Engineer: A methionine flanked by lysines sits in the site on our target, a GatB/YqeY domain-containing protein from Candidatus Troglogloeales bacterium.

The target is MEMQTRLLTEMKEAMKSGDGDRVSVIRLLRSAIKNKEIEKRPGIVKGQEQSLTEAEVLQVIASAVKQRKESIEIFLKENRSDLVDKEKKELAILESYLPKALSEEELNQIIKDAILKSGATTMKQMGDVMKLLMPKIMGKADGKQVSEMVRASLAH

The starting minibinder is QLERFAGSRFTPQEREFLRDMYGHLEEYSAEQLRRTLRILRNLRGFEVTPPFEAFFEELIRAAQ

Co-folded model of the target and the binder:
Amino acid sequence: MEMQTRLLTEMKEAMKSGDGDRVSVIRLLRSAIKNKEIEKRPGIVKGQEQSLTEAEVLQVIASAVKQRKESIEIFLKENRSDLVDKEKKELAILESYLPKALSEEELNQIIKDAILKSGATTMKQMGDVMKLLMPKIMGKADGKQVSEMVRASLAH
Amino acid sequence: QLERFAGSRFTPQEREFLRDMYGHLEEYSAEQLRRTLRILRNLRGFEVTPPFEAFFEELIRAAQ
Repeated sequence: MEMQTRLLTEMKEAMKSGDGDRVSVIRLLRSAIKNKEIEKRPGIVKGQEQSLTEAEVLQVIASAVKQRKESIEIFLKENRSDLVDKEKKELAILESYLPKALSEEELNQIIKDAILKSGATTMKQMGDVMKLLMPKIMGKADGKQVSEMVRASLAH
Repeated sequence: QLERFAGSRFTPQEREFLRDMYGHLEEYSAEQLRRTLRILRNLRGFEVTPPFEAFFEELIRAAQ
């Protein structure tokens, strides 16, 4: 099922069952997805709308996960356990929408294949490699980790 | 349809909610509708205005 259809369906079910935390999280995600669609194609004429790809939607969800993890770290340092608990509830809901994380071995293989397919041999071509990688790793791997692994491979 | 009656009566957020949800709300029990309204009152960035509340109370009455 496409993620955006799934999100709407689950919001309806959460409303019916009284799960306000899930409703709140899904509503924020749907808003973030719509905003991203606008950024991608400003001034889109009605009837020529361009939806985000599944990978782009997963990127929105992954970004929301990352933001929650960063907020948790800050709130822990500030001894704000009340805010930590709130963020953890939202984090758990967000993580339920992400696919299973790639193992390091799986990630290495995907990176090697992308480098080979792009023909990249230098750091100048890292953007080309990342462009091929993004659809395959979105929501399944840490972007910083992936960038470091690609850099290491190209420095060979 | 609901969109026909939704001009300036409702806020943009209320109209969006009804666009997504109205067809399903007709299938909800009165209890489920009360639960939904309670959730909406507690959402950040969503204001339950008096016209919207009155509309929702009519849905609840019809479901009883």

Analyst: Every structure and binding outcome here is computed, not measured. Each binder mutant is compared with the parent sequence, the best design so far.

Engineer: What is your verdict on phenylalanine 17 to leucine, glutamine 32 to glutamate and isoleucine 39 to valine?

Analyst: A predicted help, so this becomes the parent sequence. Leu17 still meets target Met15, while Val39 leaves it but stays against target Gly18, Gly20 and Val23. Glu32 may complement target Lys16's charge, though no substitution earns individual credit.

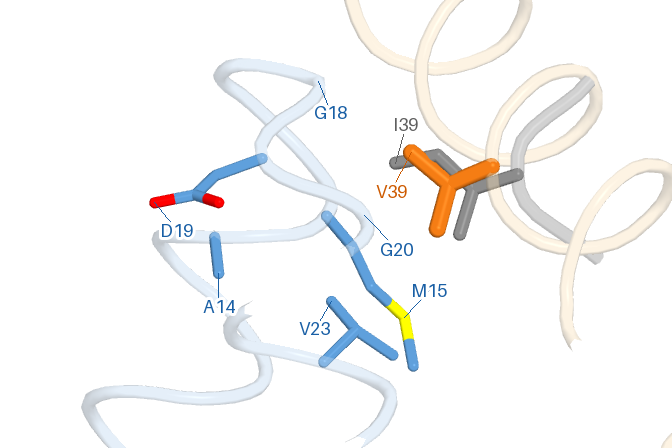
Isoleucine 39 to valine near target Gly18, Gly20 and Val23, with the old side chain gray, the new orange and the target blue. The close-ups each come from a single predicted structure, whose polar contacts are dashed; the description keeps to bonds found in a majority of the models.

Engineer: Is binding better or worse with aspartate 20 to tyrosine, methionine 21 to tyrosine and leucine 43 to glutamine?

Analyst: Far worse, with no reliable predicted pose. Likely costs are Asp20's salt bridge to target Arg30 and loop residue Leu43's nonpolar contact with target Val23.

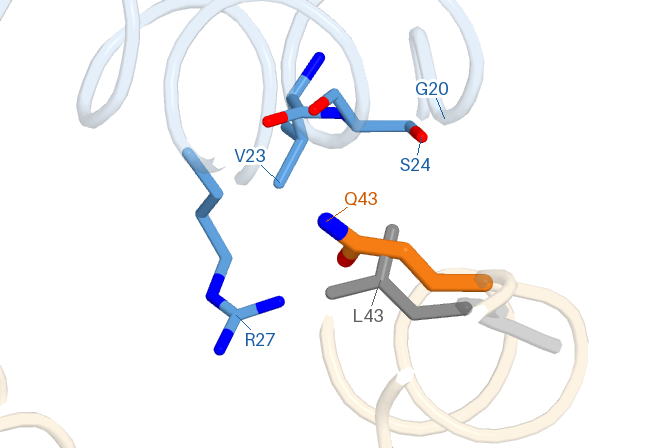
Leucine 43 to glutamine, overlaid on the parent pose, near target Val23, Ser24 and Arg27.

Engineer: Do arginine 35 to glutamine, leucine 40 to phenylalanine and arginine 44 to glycine raise, lower or preserve binding?

Analyst: They lower predicted binding. Phe40 adds contact with target Met15, but Gln35 lacks arginine's hydrogen bond to target Lys16's backbone. Binder Glu16 also loses its salt bridge to target Lys34.

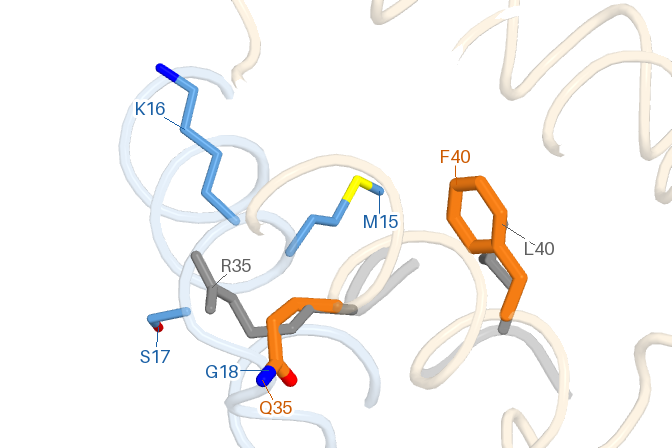
Arginine 35 to glutamine and leucine 40 to phenylalanine near target Met15 and Lys16.

Engineer: Explain what aspartate 20 to leucine, arginine 44 to glutamate and phenylalanine 46 to aspartate do.

Analyst: They severely impair predicted binding, leaving the placement uncertain. Uncharged Leu20 cannot pair with target Arg30, which may contribute.

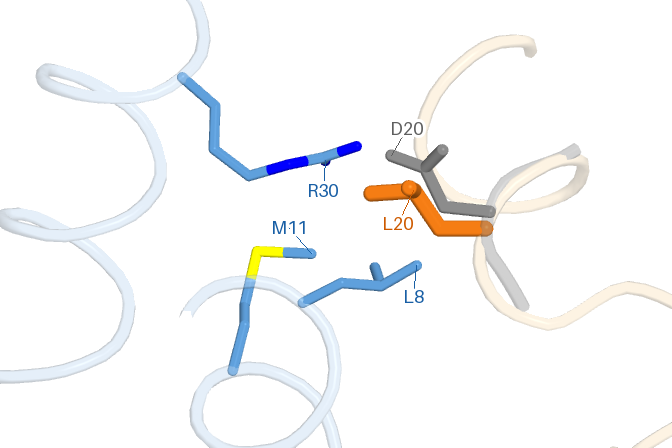
Aspartate 20 to leucine, overlaid on the parent pose, near target Leu8 and Arg30.

Engineer: Imagine only tyrosine 28 to tryptophan and arginine 44 to glutamate. How does affinity compare?

Analyst: It is predicted higher, and both carry forward. In the binder's loops, the larger Trp28 reaches target Lys12 as well as Lys16. Glu44 makes no lasting contact, but may relieve arginine's repulsion with target Lys86.

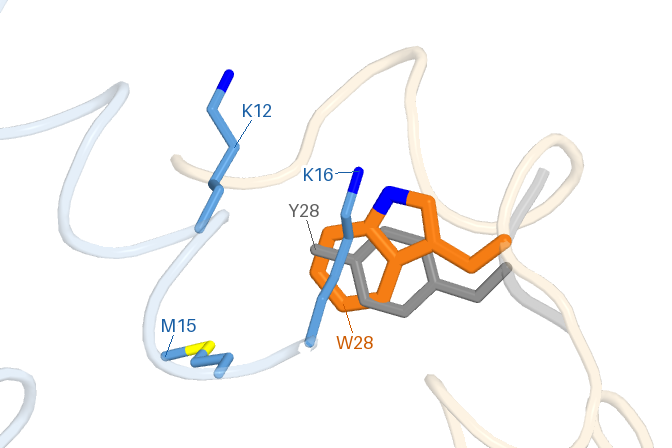
Tyrosine 28 to tryptophan near target Lys12 and Lys16.

Engineer: Do arginine 35 to serine, threonine 36 to tyrosine and phenylalanine 46 to glutamate reduce binding?

Analyst: Yes, sharply, with no dependable modelled complex. On the binder's third helix, serine is probably too short to reach target Lys16's backbone, and tyrosine may crowd target Met15.

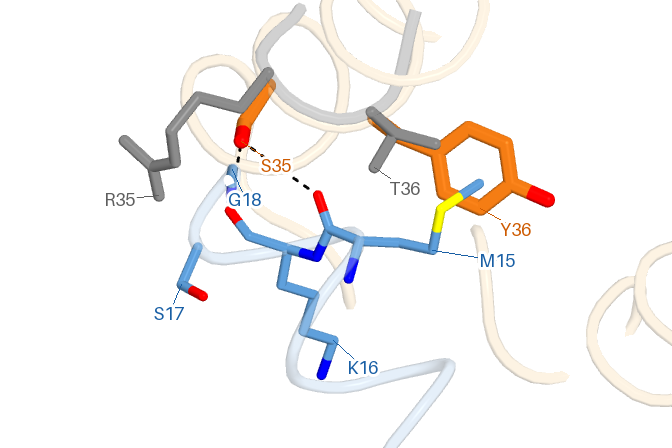
Arginine 35 to serine and threonine 36 to tyrosine near target Met15 and Lys16.

Engineer: Are glutamate 32 to methionine, arginine 35 to glutamine and leucine 43 to methionine a help or a hindrance?

Analyst: A large predicted hindrance, with the pose unresolved. Removing both Glu32's charge and Arg35's hydrogen bond may loosen the hold around target Lys16.

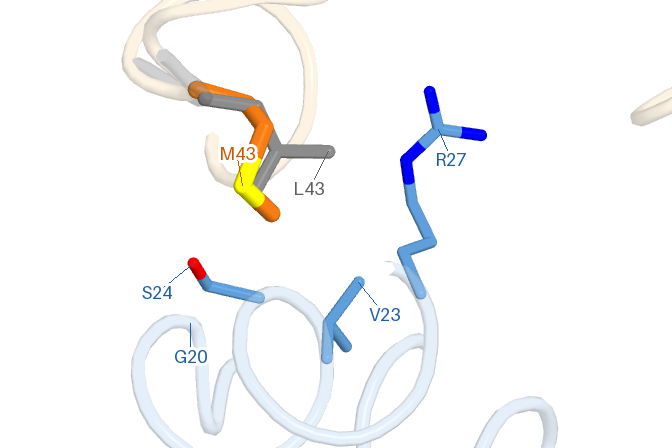
Leucine 43 to methionine, overlaid on the parent pose, near target Val23 and Arg27.

Engineer: Tell me whether glutamate 16 to asparagine and aspartate 20 to glycine leave binding better or worse.

Analyst: Far worse, and the prediction settles on no trustworthy arrangement. The binder's second helix loses the acids that pair with target Lys34 and Arg30, and glycine may destabilize it.

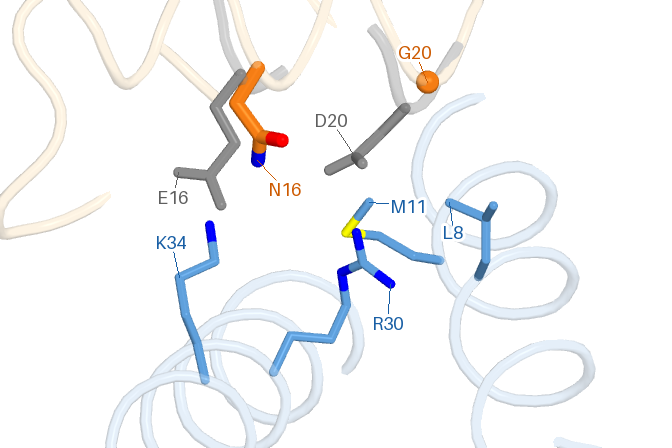
Glutamate 16 to asparagine and aspartate 20 to glycine, overlaid on the parent pose, near target Arg30 and Lys34.

Engineer: Do glutamate 16 to leucine and phenylalanine 46 to leucine raise or lower binding?

Analyst: They greatly lower predicted binding, and the binder shifts. Leu46 grazes target Arg27 as phenylalanine does, so the lost salt bridge to target Lys34 seems the likelier cause.

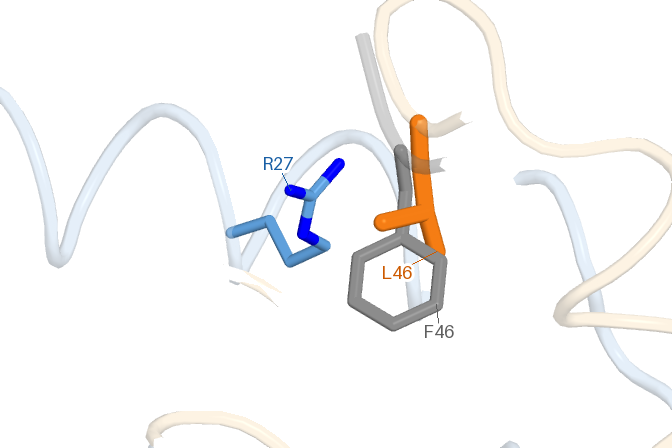
Phenylalanine 46 to leucine near target Arg27.

Engineer: What do aspartate 20 to asparagine, arginine 35 to glutamine and valine 39 to alanine do?

Analyst: They badly impair expected binding, and no convincing pose emerges. Asn20 keeps aspartate's size without its charge for target Arg30, and Ala39 probably covers less of target Val23.

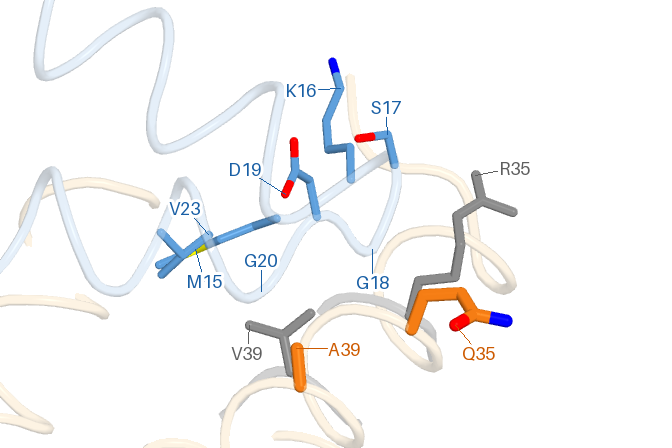
Valine 39 to alanine and arginine 35 to glutamine, overlaid on the parent pose, near target Lys16, Gly18 and Val23.

Engineer: Imagine histidine 24 to serine with threonine 36 to leucine. How does affinity compare?

Analyst: It is predicted much lower. Ser24 loses histidine's hydrogen bond to target Lys12, and binder Trp28 loses touch with that lysine. Leu36 still meets target Met15, but its bulk may disturb neighbours.

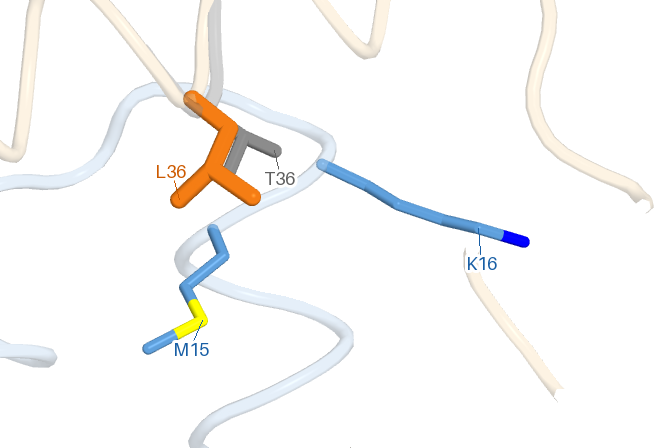
Threonine 36 to leucine near target Met15 and Lys16.

Engineer: Do leucine 17 to glutamine and aspartate 20 to leucine reduce binding?

Analyst: Yes, modelled binding falls steeply and the binder moves. Polar Gln17 lets go of target Met15, while Leu20 forfeits the bridge to target Arg30 and only brushes target Leu8 and Lys12.

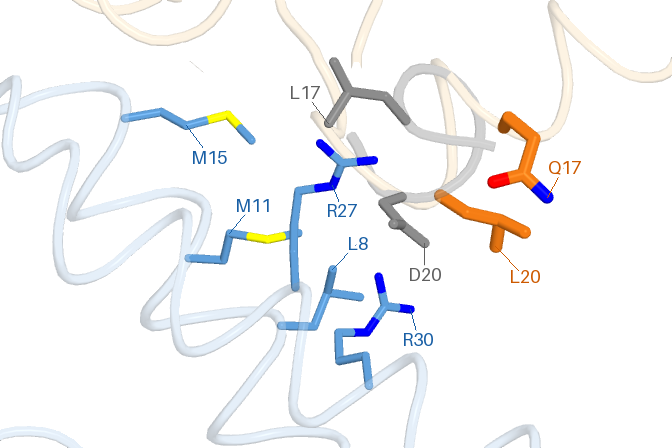
Leucine 17 to glutamine and aspartate 20 to leucine near target Leu8, Met15 and Arg30.

Engineer: Your verdict on arginine 35 to lysine, leucine 43 to phenylalanine and phenylalanine 46 to tyrosine?

Analyst: A major predicted hindrance. Lys35 retains the charge but not the hydrogen bond to target Lys16's backbone. Phe43 loses target Ser24, and Tyr46 finds no stable partner.

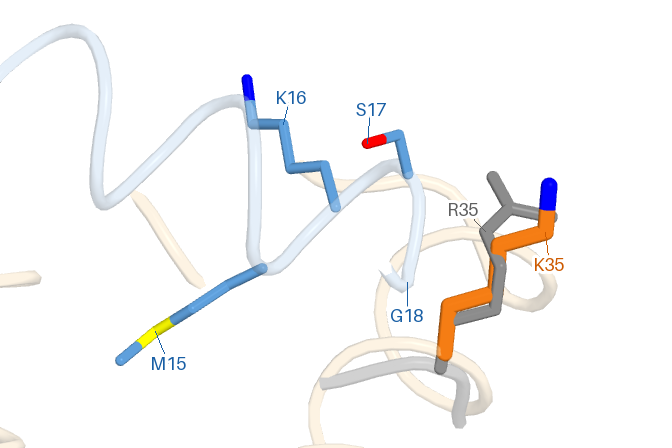
Arginine 35 to lysine near target Lys16, Ser17 and Gly18.

Engineer: Is binding better or worse with tryptophan 28 to glutamine, glutamate 32 to isoleucine and phenylalanine 46 to glutamate?

Analyst: Far worse by prediction, with no clear docking position. The ring and the acid lying against target Lys16 both go, which may explain it.

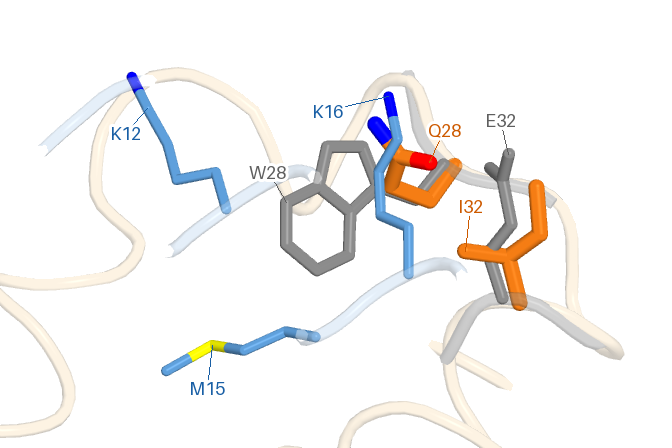
Tryptophan 28 to glutamine and glutamate 32 to isoleucine, overlaid on the parent pose, near target Lys12 and Lys16.

Engineer: Indicate whether tryptophan 28 to methionine, arginine 35 to tryptophan and leucine 43 to tyrosine raise or lower binding.

Analyst: They lower computed binding drastically, leaving the pose in doubt. Met28 offers target Lys12 and Lys16 no flat ring, and Trp35 probably cannot reproduce arginine's hydrogen bond.

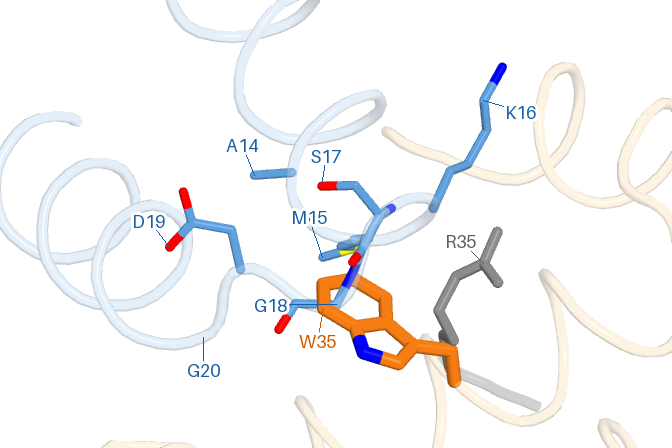
Arginine 35 to tryptophan, overlaid on the parent pose, near target Lys16, Ser17 and Gly18.

Engineer: Explain what serine 8 to glycine, tyrosine 22 to glutamate and threonine 36 to alanine do.

Analyst: They enhance predicted binding, giving a new parent sequence. Ala36 rests on target Met15, their backbones hydrogen-bonded, and binder Leu40 joins it there, although binder His24's hydrogen bond and Trp28's packing with target Lys12 disappear. The smaller alanine may allow a closer fit, but binder Gly8 and Glu22, without steady contacts, could act indirectly.

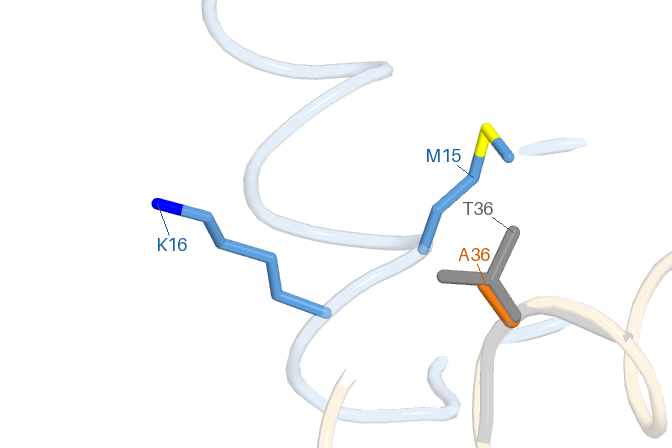
Threonine 36 to alanine near target Met15 and Lys16.

Engineer: Imagine leucine 40 to methionine with phenylalanine 46 to glutamate. How does affinity compare?

Analyst: It is predicted lower. Glu46 gains a salt bridge to target Arg27 and Met40 stays on target Met15, but binder Leu17, Met21 and Leu43 lose target Met15, Lys12 and Val23 respectively. That packing may outweigh the new bridge.

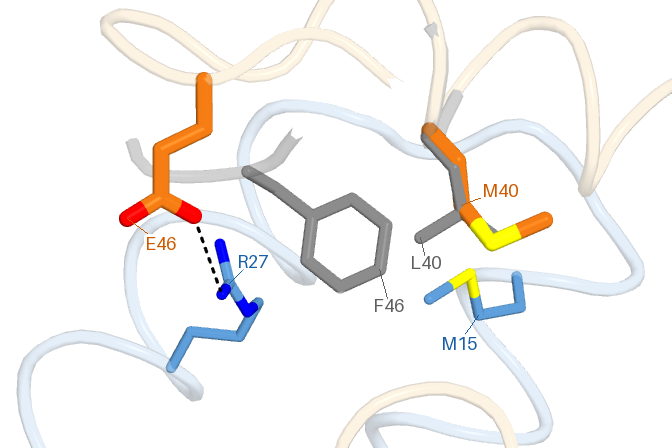
Leucine 40 to methionine and phenylalanine 46 to glutamate near target Met15 and Arg27.

Engineer: Which design is best overall?

Analyst: The mutant that adds Gly8, Glu22 and Ala36 to the retained Leu17, Trp28, Glu32, Val39 and Glu44. Its interface is confidently modelled, and it is predicted to bind far better than the start.

Its sequence is QLERFAGGRFTPQERELLRDMEGHLEEWSAEELRRALRVLRNLEGFEVTPPFEAFFEELIRAAQ

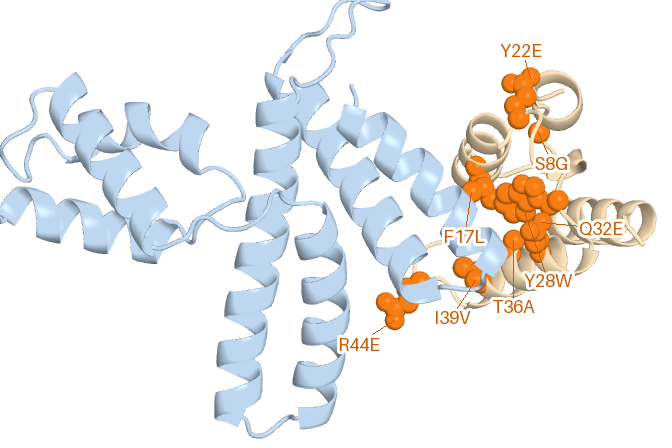
The final complex, with the target pale blue, the binder pale orange and side chains differing from the start as orange spheres.

Engineer: What does this target want from a binder?

Analyst: Since the substitutions come in groups, each preference is an inference. The predictions favor nonpolar binder residues around target Met15: Leu17, Met21, Trp28, Leu40 and a small Ala36. They favor acids at binder positions 16 and 20 for target Lys34 and Arg30, and Arg35 for target Lys16's backbone, with Glu32 nearby. Medium aliphatic side chains, Val39 and Leu43, suit the patch around target Val23, with Phe46 against target Arg27. They disfavor neutralizing position 16 or 20, replacing Arg35 even with lysine, adding bulk at 36, and trading established packing for an extra salt bridge.